The target is phosphoribosyl-AMP cyclohydrolase from Lachnospiraceae.

Target sequence: MQVSREPLLERHSMKKRLIWQRQLKSMNKSEQKKYRWAELKKLSDGLLPVVVQDNESNQVLMVAYMNEEAWNKTLETGTMTYYSRSRKELWIKGATSGHYQYVKSLYLDCDYDTLLAKVEQVGAACHTGSRSCFFHQVEK

Starting minibinder sequence: SEEATYNRAHELFMILRNRAQRLMNGDETVKPFKASEEEVKAFLAEVVALVDEEDYAEALRRLQRFAAQQ

This is the structural model for those sequences.
Amino acid sequence: MQVSREPLLERHSMKKRLIWQRQLKSMNKSEQKKYRWAELKKLSDGLLPVVVQDNESNQVLMVAYMNEEAWNKTLETGTMTYYSRSRKELWIKGATSGHYQYVKSLYLDCDYDTLLAKVEQVGAACHTGSRSCFFHQVEK
Amino acid sequence: SEEATYNRAHELFMILRNRAQRLMNGDETVKPFKASEEEVKAFLAEVVALVDEEDYAEALRRLQRFAAQQ
């Protein structure tokens, strides 16, 4: 069985154009309950955990945290923004690397204490170059 | 640089696109456009057409002008 693939450079250029088209075409009216930051159950440090999943493959990419500003900026821009506990500042995923995470859907867990973000992941989610940050196996 | 122009245009496009999406979904916390929903959608489609032709500088100029008017 043979799998034919486009050259990497050509796929990258086509992805740029297709992103805007997909983002425009996915605009549609829907009735969804709005959740305010105050309604969410935050950790003791005031942060909300976020599980980030590839929308196409369902692969879990990373776990990060949001404060209210990161929550609001994510909703406003449609790109994932997190709060760095170590740097005590917002970070827009991909601002330096270009490996943006475009929001496809957001879900709260049953207790409203964890956010699931299904994203379109540009490139690798992990700074190591891996698609996912979960690559160290602990026991079989 | 062309990459910087692309990134700035895309950021502004996403802000406007998401504002429109949230308004379509009835979010009363989002500032309405002065333009109608149909006019906003038509404008965003024009921007995408410019991007399809890789005219990122013109896309950015139009996005900035539209955002300033709303």

All structures and binding effects described here were computed, and none were measured.

## Variant 1

His10Arg + Met14Trp + Asn25Arg was predicted to bind far worse than the starting design, which remained the parent. In the binder's first helix, His10 had lain against target Trp20 and hydrogen-bonded to Gln23 and Tyr102. Binder Met14 had touched target Gln23 and Gly78, and binder Asn25 had bonded to the backbone of target Ser30. The variant could not be placed reliably, so crowding by the three larger side chains is only a guess.

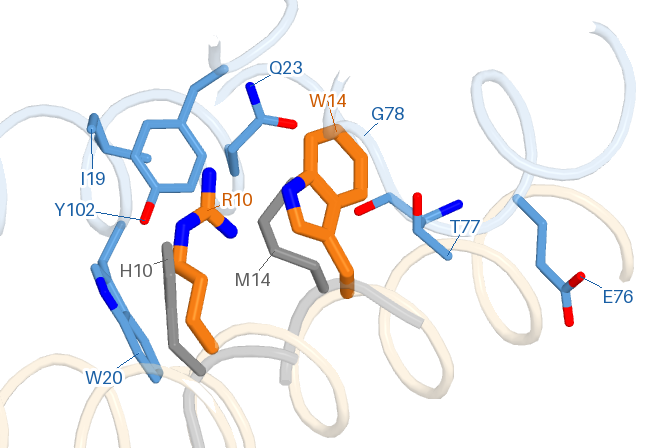
His10Arg and Met14Trp near target Trp20, Gln23 and Tyr102, with old side chains in gray, new ones in orange and target residues in blue. Dashes in these pictures mark polar contacts in a single prediction; the text counts only contacts that most of the models share.

## Variant 2

Leu44Ile + Glu53Ala was predicted to bind worse and was dropped. Leu44, in the binder's second helix, had rested on target Met27, while the binder's loop residue Glu53 had no lasting contact. Isoleucine branches closer to the backbone and may fit differently, but there was no trustworthy model of the complex to check.

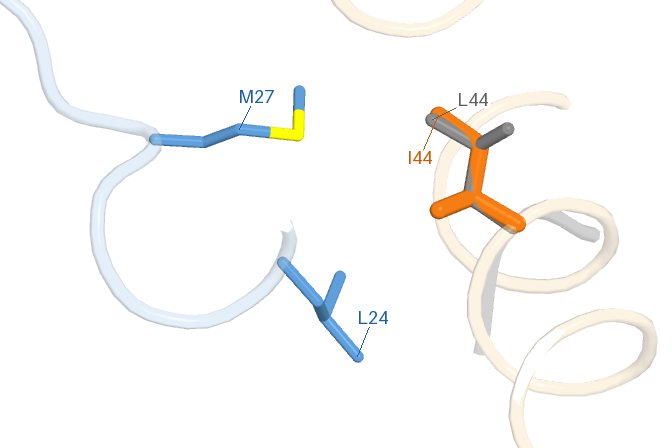
Leu44Ile beside target Leu24 and Met27.

## Variant 3

With Ala20Leu + Thr29Leu + Val51Gly, predicted binding improved, and this became the parent. Binder Ala20 had only grazed target Met27, whereas leucine packed against it, a plausible hydrophobic gain. In the binder's loops, Leu29 brushed target Arg36, and Gly51 gave up most of valine's contact with target Trp20. Elsewhere, binder Glu11 gained a salt bridge to target Lys73. No one mutation can take the credit.

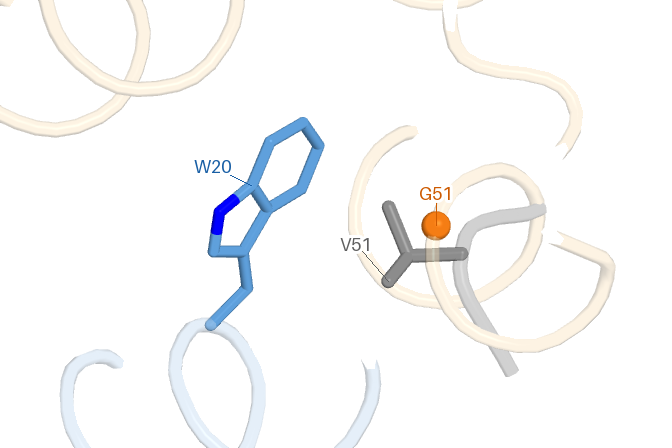
Val51Gly beside target Trp20.

## Variant 4

Met14Leu + Met24Tyr + Leu44Phe was predicted to bind worse than the new parent and was discarded. Binder Met14 had reached target Gln23, Thr79 and Tyr102, but leucine kept only Tyr102, perhaps lacking methionine's reach and flexibility. Binder Tyr24 added target Met27 to its contacts. Binder Phe44 still met target Leu24, although nearby binder Val48 lost its hold on that residue.

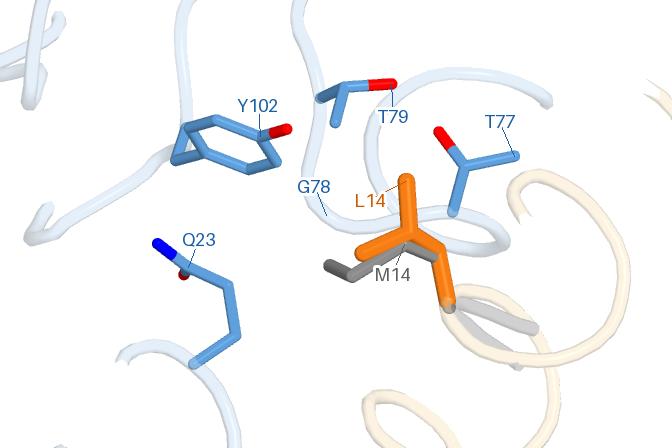
Met14Leu among target Gln23, Thr79 and Tyr102.

## Variant 5

Lys41Leu was predicted to bind better and was carried forward. In the parent, this second-helix lysine made no consistent contact, while leucine lightly touched target Leu24 and Met27. A nonpolar side chain probably suits that greasy patch, though such faint contact may not explain the whole gain.

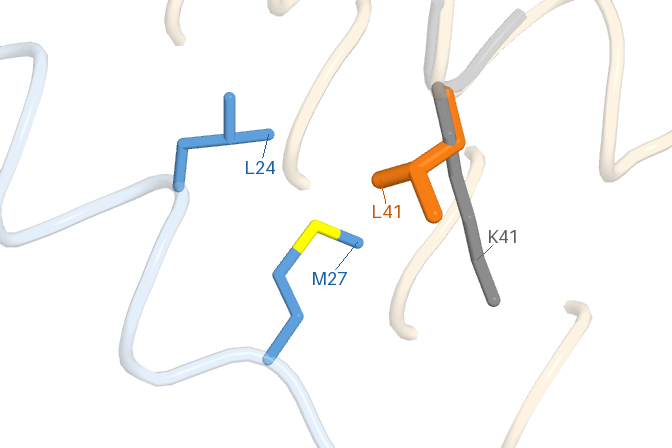
Lys41Leu near target Leu24 and Met27.

## Variant 6

Predicted binding was far worse for Tyr6Phe + Met14Trp + Leu20Phe, so the parent stayed. Binder Phe6 touched more of the target than tyrosine had, and binder Phe20 stayed on target Met27. Binder Trp14 left target Thr79 and Tyr102 for Thr77, Gly78 and Val103. Meanwhile, binder His10 lost its hydrogen bond to target Tyr102, and the salt bridge from binder Glu11 broke. The bulky tryptophan, also present in variant 1, may have disturbed its neighbors.

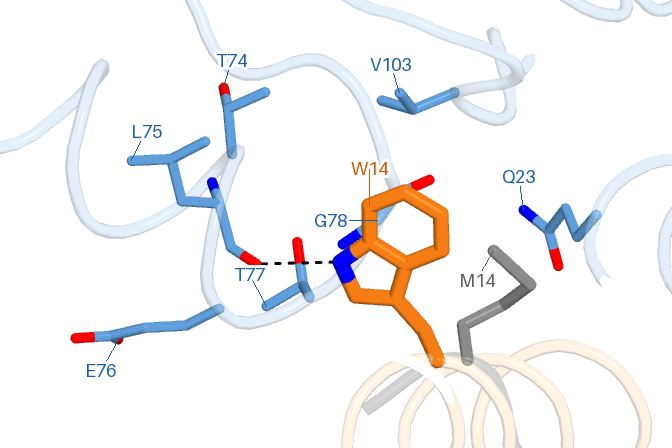
Met14Trp near target Gln23, Thr77, Gly78 and Val103.

## Variant 7

Tyr6Phe + Asp27Asn + Val47Asn was predicted to bind far worse and was set aside. Binder Tyr6 and Val47 had both leaned on target Trp20, and binder Asp27 had sat against target Lys34. No dependable pose emerged. Placing a polar amide by the tryptophan, removing a negative charge by the lysine or losing the tyrosine hydroxyl could each have contributed.

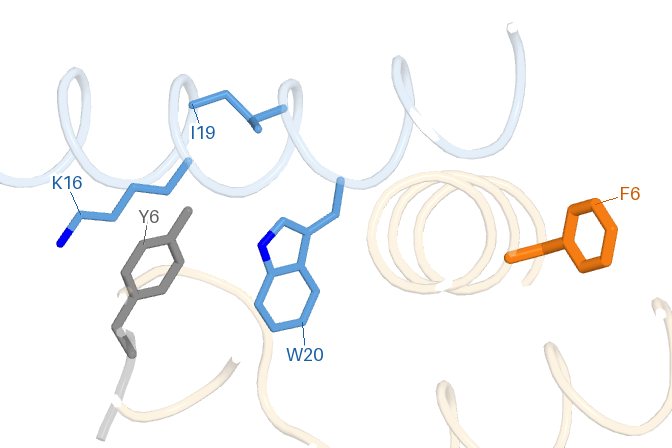
Tyr6Phe, laid onto the parent's pose, near target Lys16, Ile19 and Trp20.

## Variant 8

Glu53Ala alone left predicted binding about the same and was not kept. Neither side chain made regular contact with the target from this loop. That casts suspicion on Leu44Ile in variant 2, although the parent was different then.

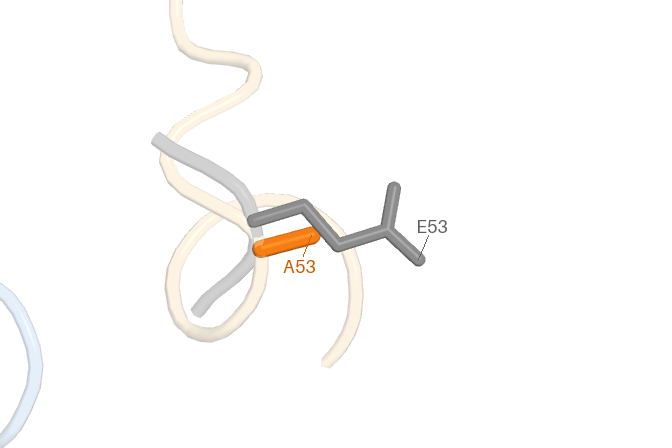
Glu53Ala, with no target residue close enough to be drawn.

## Variant 9

Ala9Ile + Leu41Glu + Ala59Val was predicted to bind worse, leaving the parent in place. Binder Ile9 kept alanine's contact with target Trp20, but binder His10 and third-helix Val59 no longer reached that ring. Binder Glu41 packed against target Met27, yet it returned a charge to the nonpolar patch where replacing lysine had helped, which may have been costly.

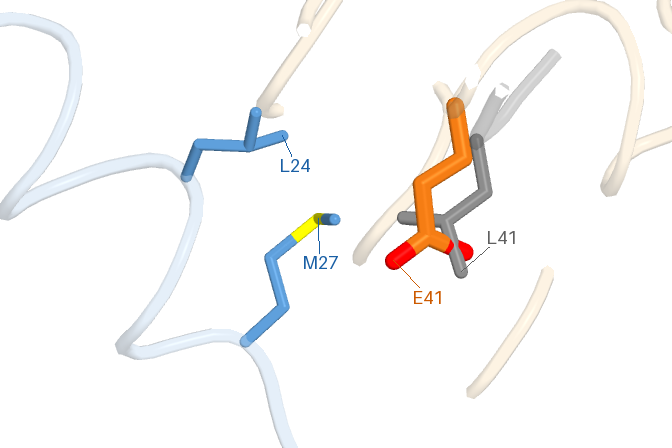
Leu41Glu near target Leu24 and Met27.

## Variant 10

Glu53Ala + Ala59Lys was predicted to bind better and took over as parent. Binder Ala53 now nestled against target Ser13 and Arg17, while binder Lys59 lost alanine's contact with target Trp20. Binder Asn7 gained a hydrogen bond to the backbone of target Ala95, and binder Phe13 reached target Leu24. Since Glu53Ala alone had changed little, Ala59Lys appears to matter, by itself or in the pair. Lysine had no stable target contact, so its effect was presumably indirect.

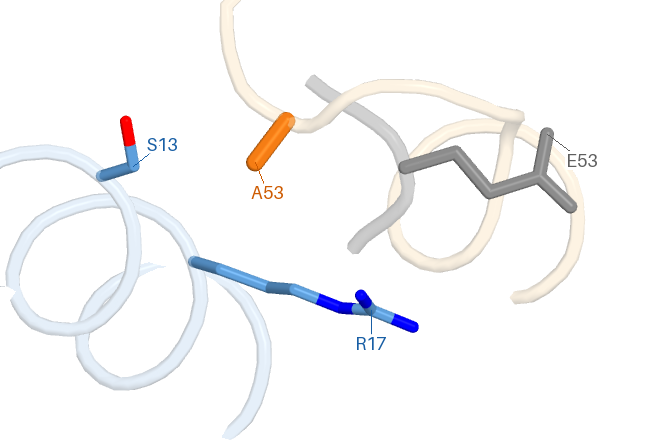
Glu53Ala beside target Ser13 and Arg17.

## Variant 11

For Ile15Val + Gln21Thr + Ala53Thr, the prediction was far worse binding, and the variant was rejected. Binder Gln21 had lain on target Met27 and hydrogen-bonded to both the backbone and side chain of Asn28. Threonine hardly reached either residue, probably being too short. Binder Val15 also lost target Glu76, and binder Thr53 lost target Ser13, so the blame may be shared.

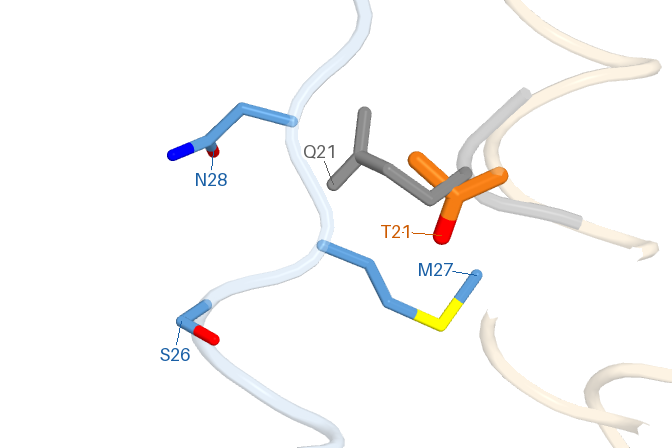
Gln21Thr near target Ser26, Met27 and Asn28.

## Variant 12

Arg17Asn + Gln21Ser + Asn25Tyr was predicted to bind far worse and went no further. Binder Arg17 had hydrogen-bonded to target Ser26 and the backbone of Gln23, while also lying against Met27. In the variant the binder shifted, with its Asn17 and Ser21 meeting the target's Gln21 instead, and its Tyr25 leaving target Gln32. Binder Tyr6 came off target Trp20. Shortening two long polar side chains likely removed bonds that had held the helix in position.

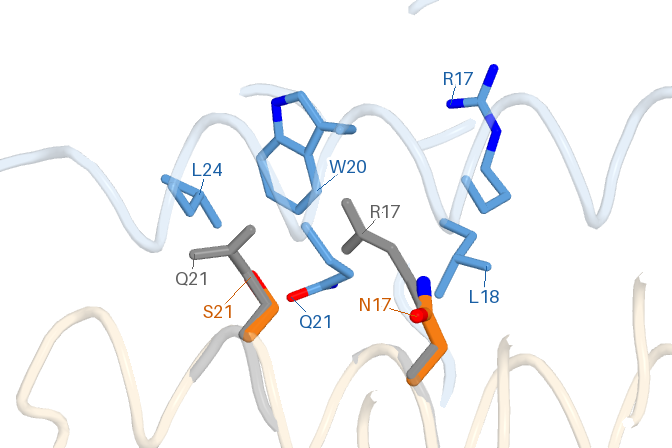
Arg17Asn and Gln21Ser, with the parent laid onto the new pose, near target Arg17, Trp20, Gln21 and Leu24.

## Variant 13

Glu11Gln + Val47Ile was predicted to bind far worse, and the parent was retained. Binder Glu11 had paired with target Lys73, but neutral glutamine found no partner. Binder Ile47 packed more fully on target Trp20 than valine had. The lost salt bridge is a plausible cause, though the larger isoleucine may also have nudged the binder.

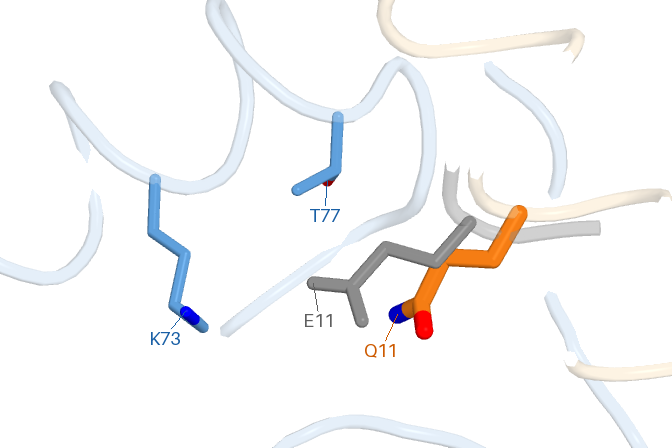
Glu11Gln near target Lys73 and Thr77.

## Variant 14

The single mutation Ile15Tyr was predicted to bind far worse and was not adopted. Binder Ile15 had fitted against target Glu76 and Thr77. The site may lack room for an aromatic ring, but the variant's placement was too uncertain to show this.

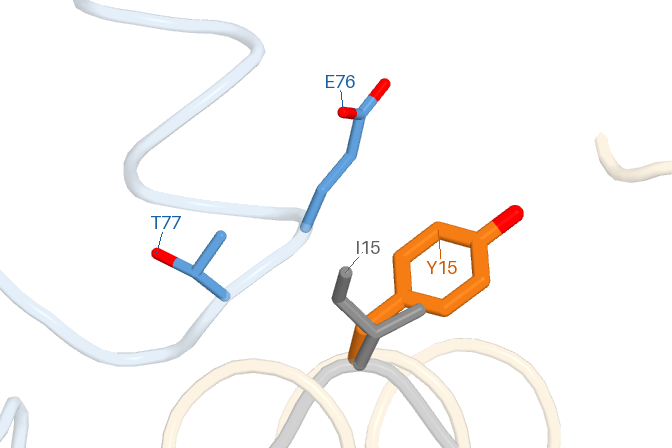
Ile15Tyr beside target Glu76 and Thr77.

## Variant 15

Tyr56Asp was predicted to bind worse, so tyrosine stayed. From the binder's third helix, Tyr56 had covered target Lys16 and Trp20, and aspartate held on to neither. The ring's broad surface seems more useful here than a negative charge, even beside a lysine.

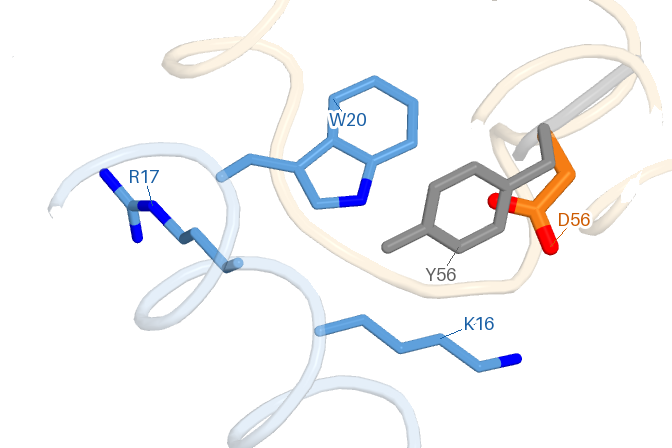
Tyr56Asp near target Lys16, Arg17 and Trp20.

## Variant 16

Ala53Pro made no real difference to predicted binding, and the parent stood. Binder Pro53 kept alanine's contact with target Arg17 but lost Ser13, suggesting that this loop position tolerates some change.

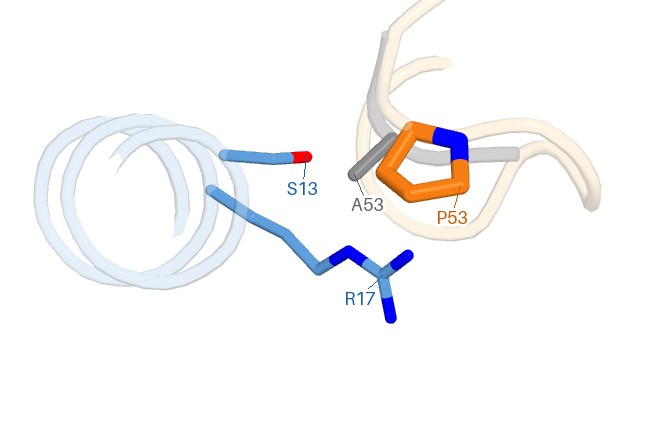
Ala53Pro beside target Ser13 and Arg17.

## What the target wants

The best design was variant 10, carrying Ala20Leu + Thr29Leu + Lys41Leu + Val51Gly + Glu53Ala + Ala59Lys. It was predicted to bind far better than the start, with a confidently modelled interface.

Final sequence: SEEATYNRAHELFMILRNRLQRLMNGDELVKPFKASEEEVLAFLAEVVALGDAEDYAEKLRRLQRFAAQQ

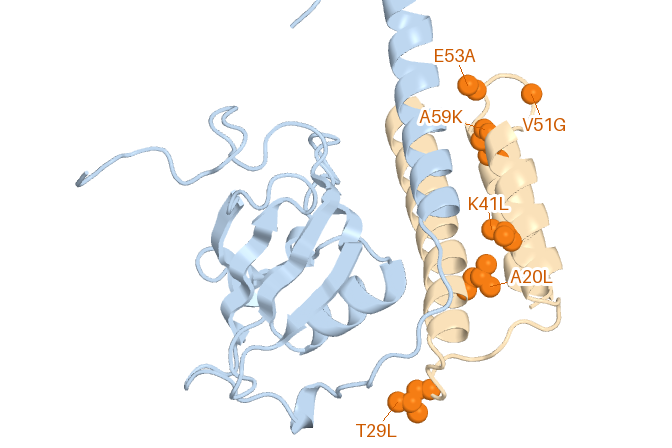
The final complex, with the target in pale blue, the binder in pale orange and side chains that differ from the start as orange spheres.

The predictions favor aromatic and nonpolar cover around target Trp20, supplied by binder Tyr6, Ala9, His10, Phe13, Val48, Tyr56 and Leu63. Of these, only Tyr56 was tested alone. They also favor leucines at binder positions 20, 41 and 44, facing target Leu24 and Met27, with the clearest evidence at 41.

Along the binder's first helix, the predictions favor flexible methionine at 14, isoleucine at 15 and polar side chains that reach their partners: Glu11 to target Lys73, Arg17 to target Gln23 and Ser26, and Gln21 to target Asn28. Most of this evidence came from combined mutations. Binder position 53 was tolerant, and Lys59 appeared useful alongside Ala53 for reasons the contacts leave unclear.

On the binder, the predictions argue against large rings at 14 or 15, short side chains at 17 and 21, a charge at 41, and losing either the acid at 11 or the ring at 56.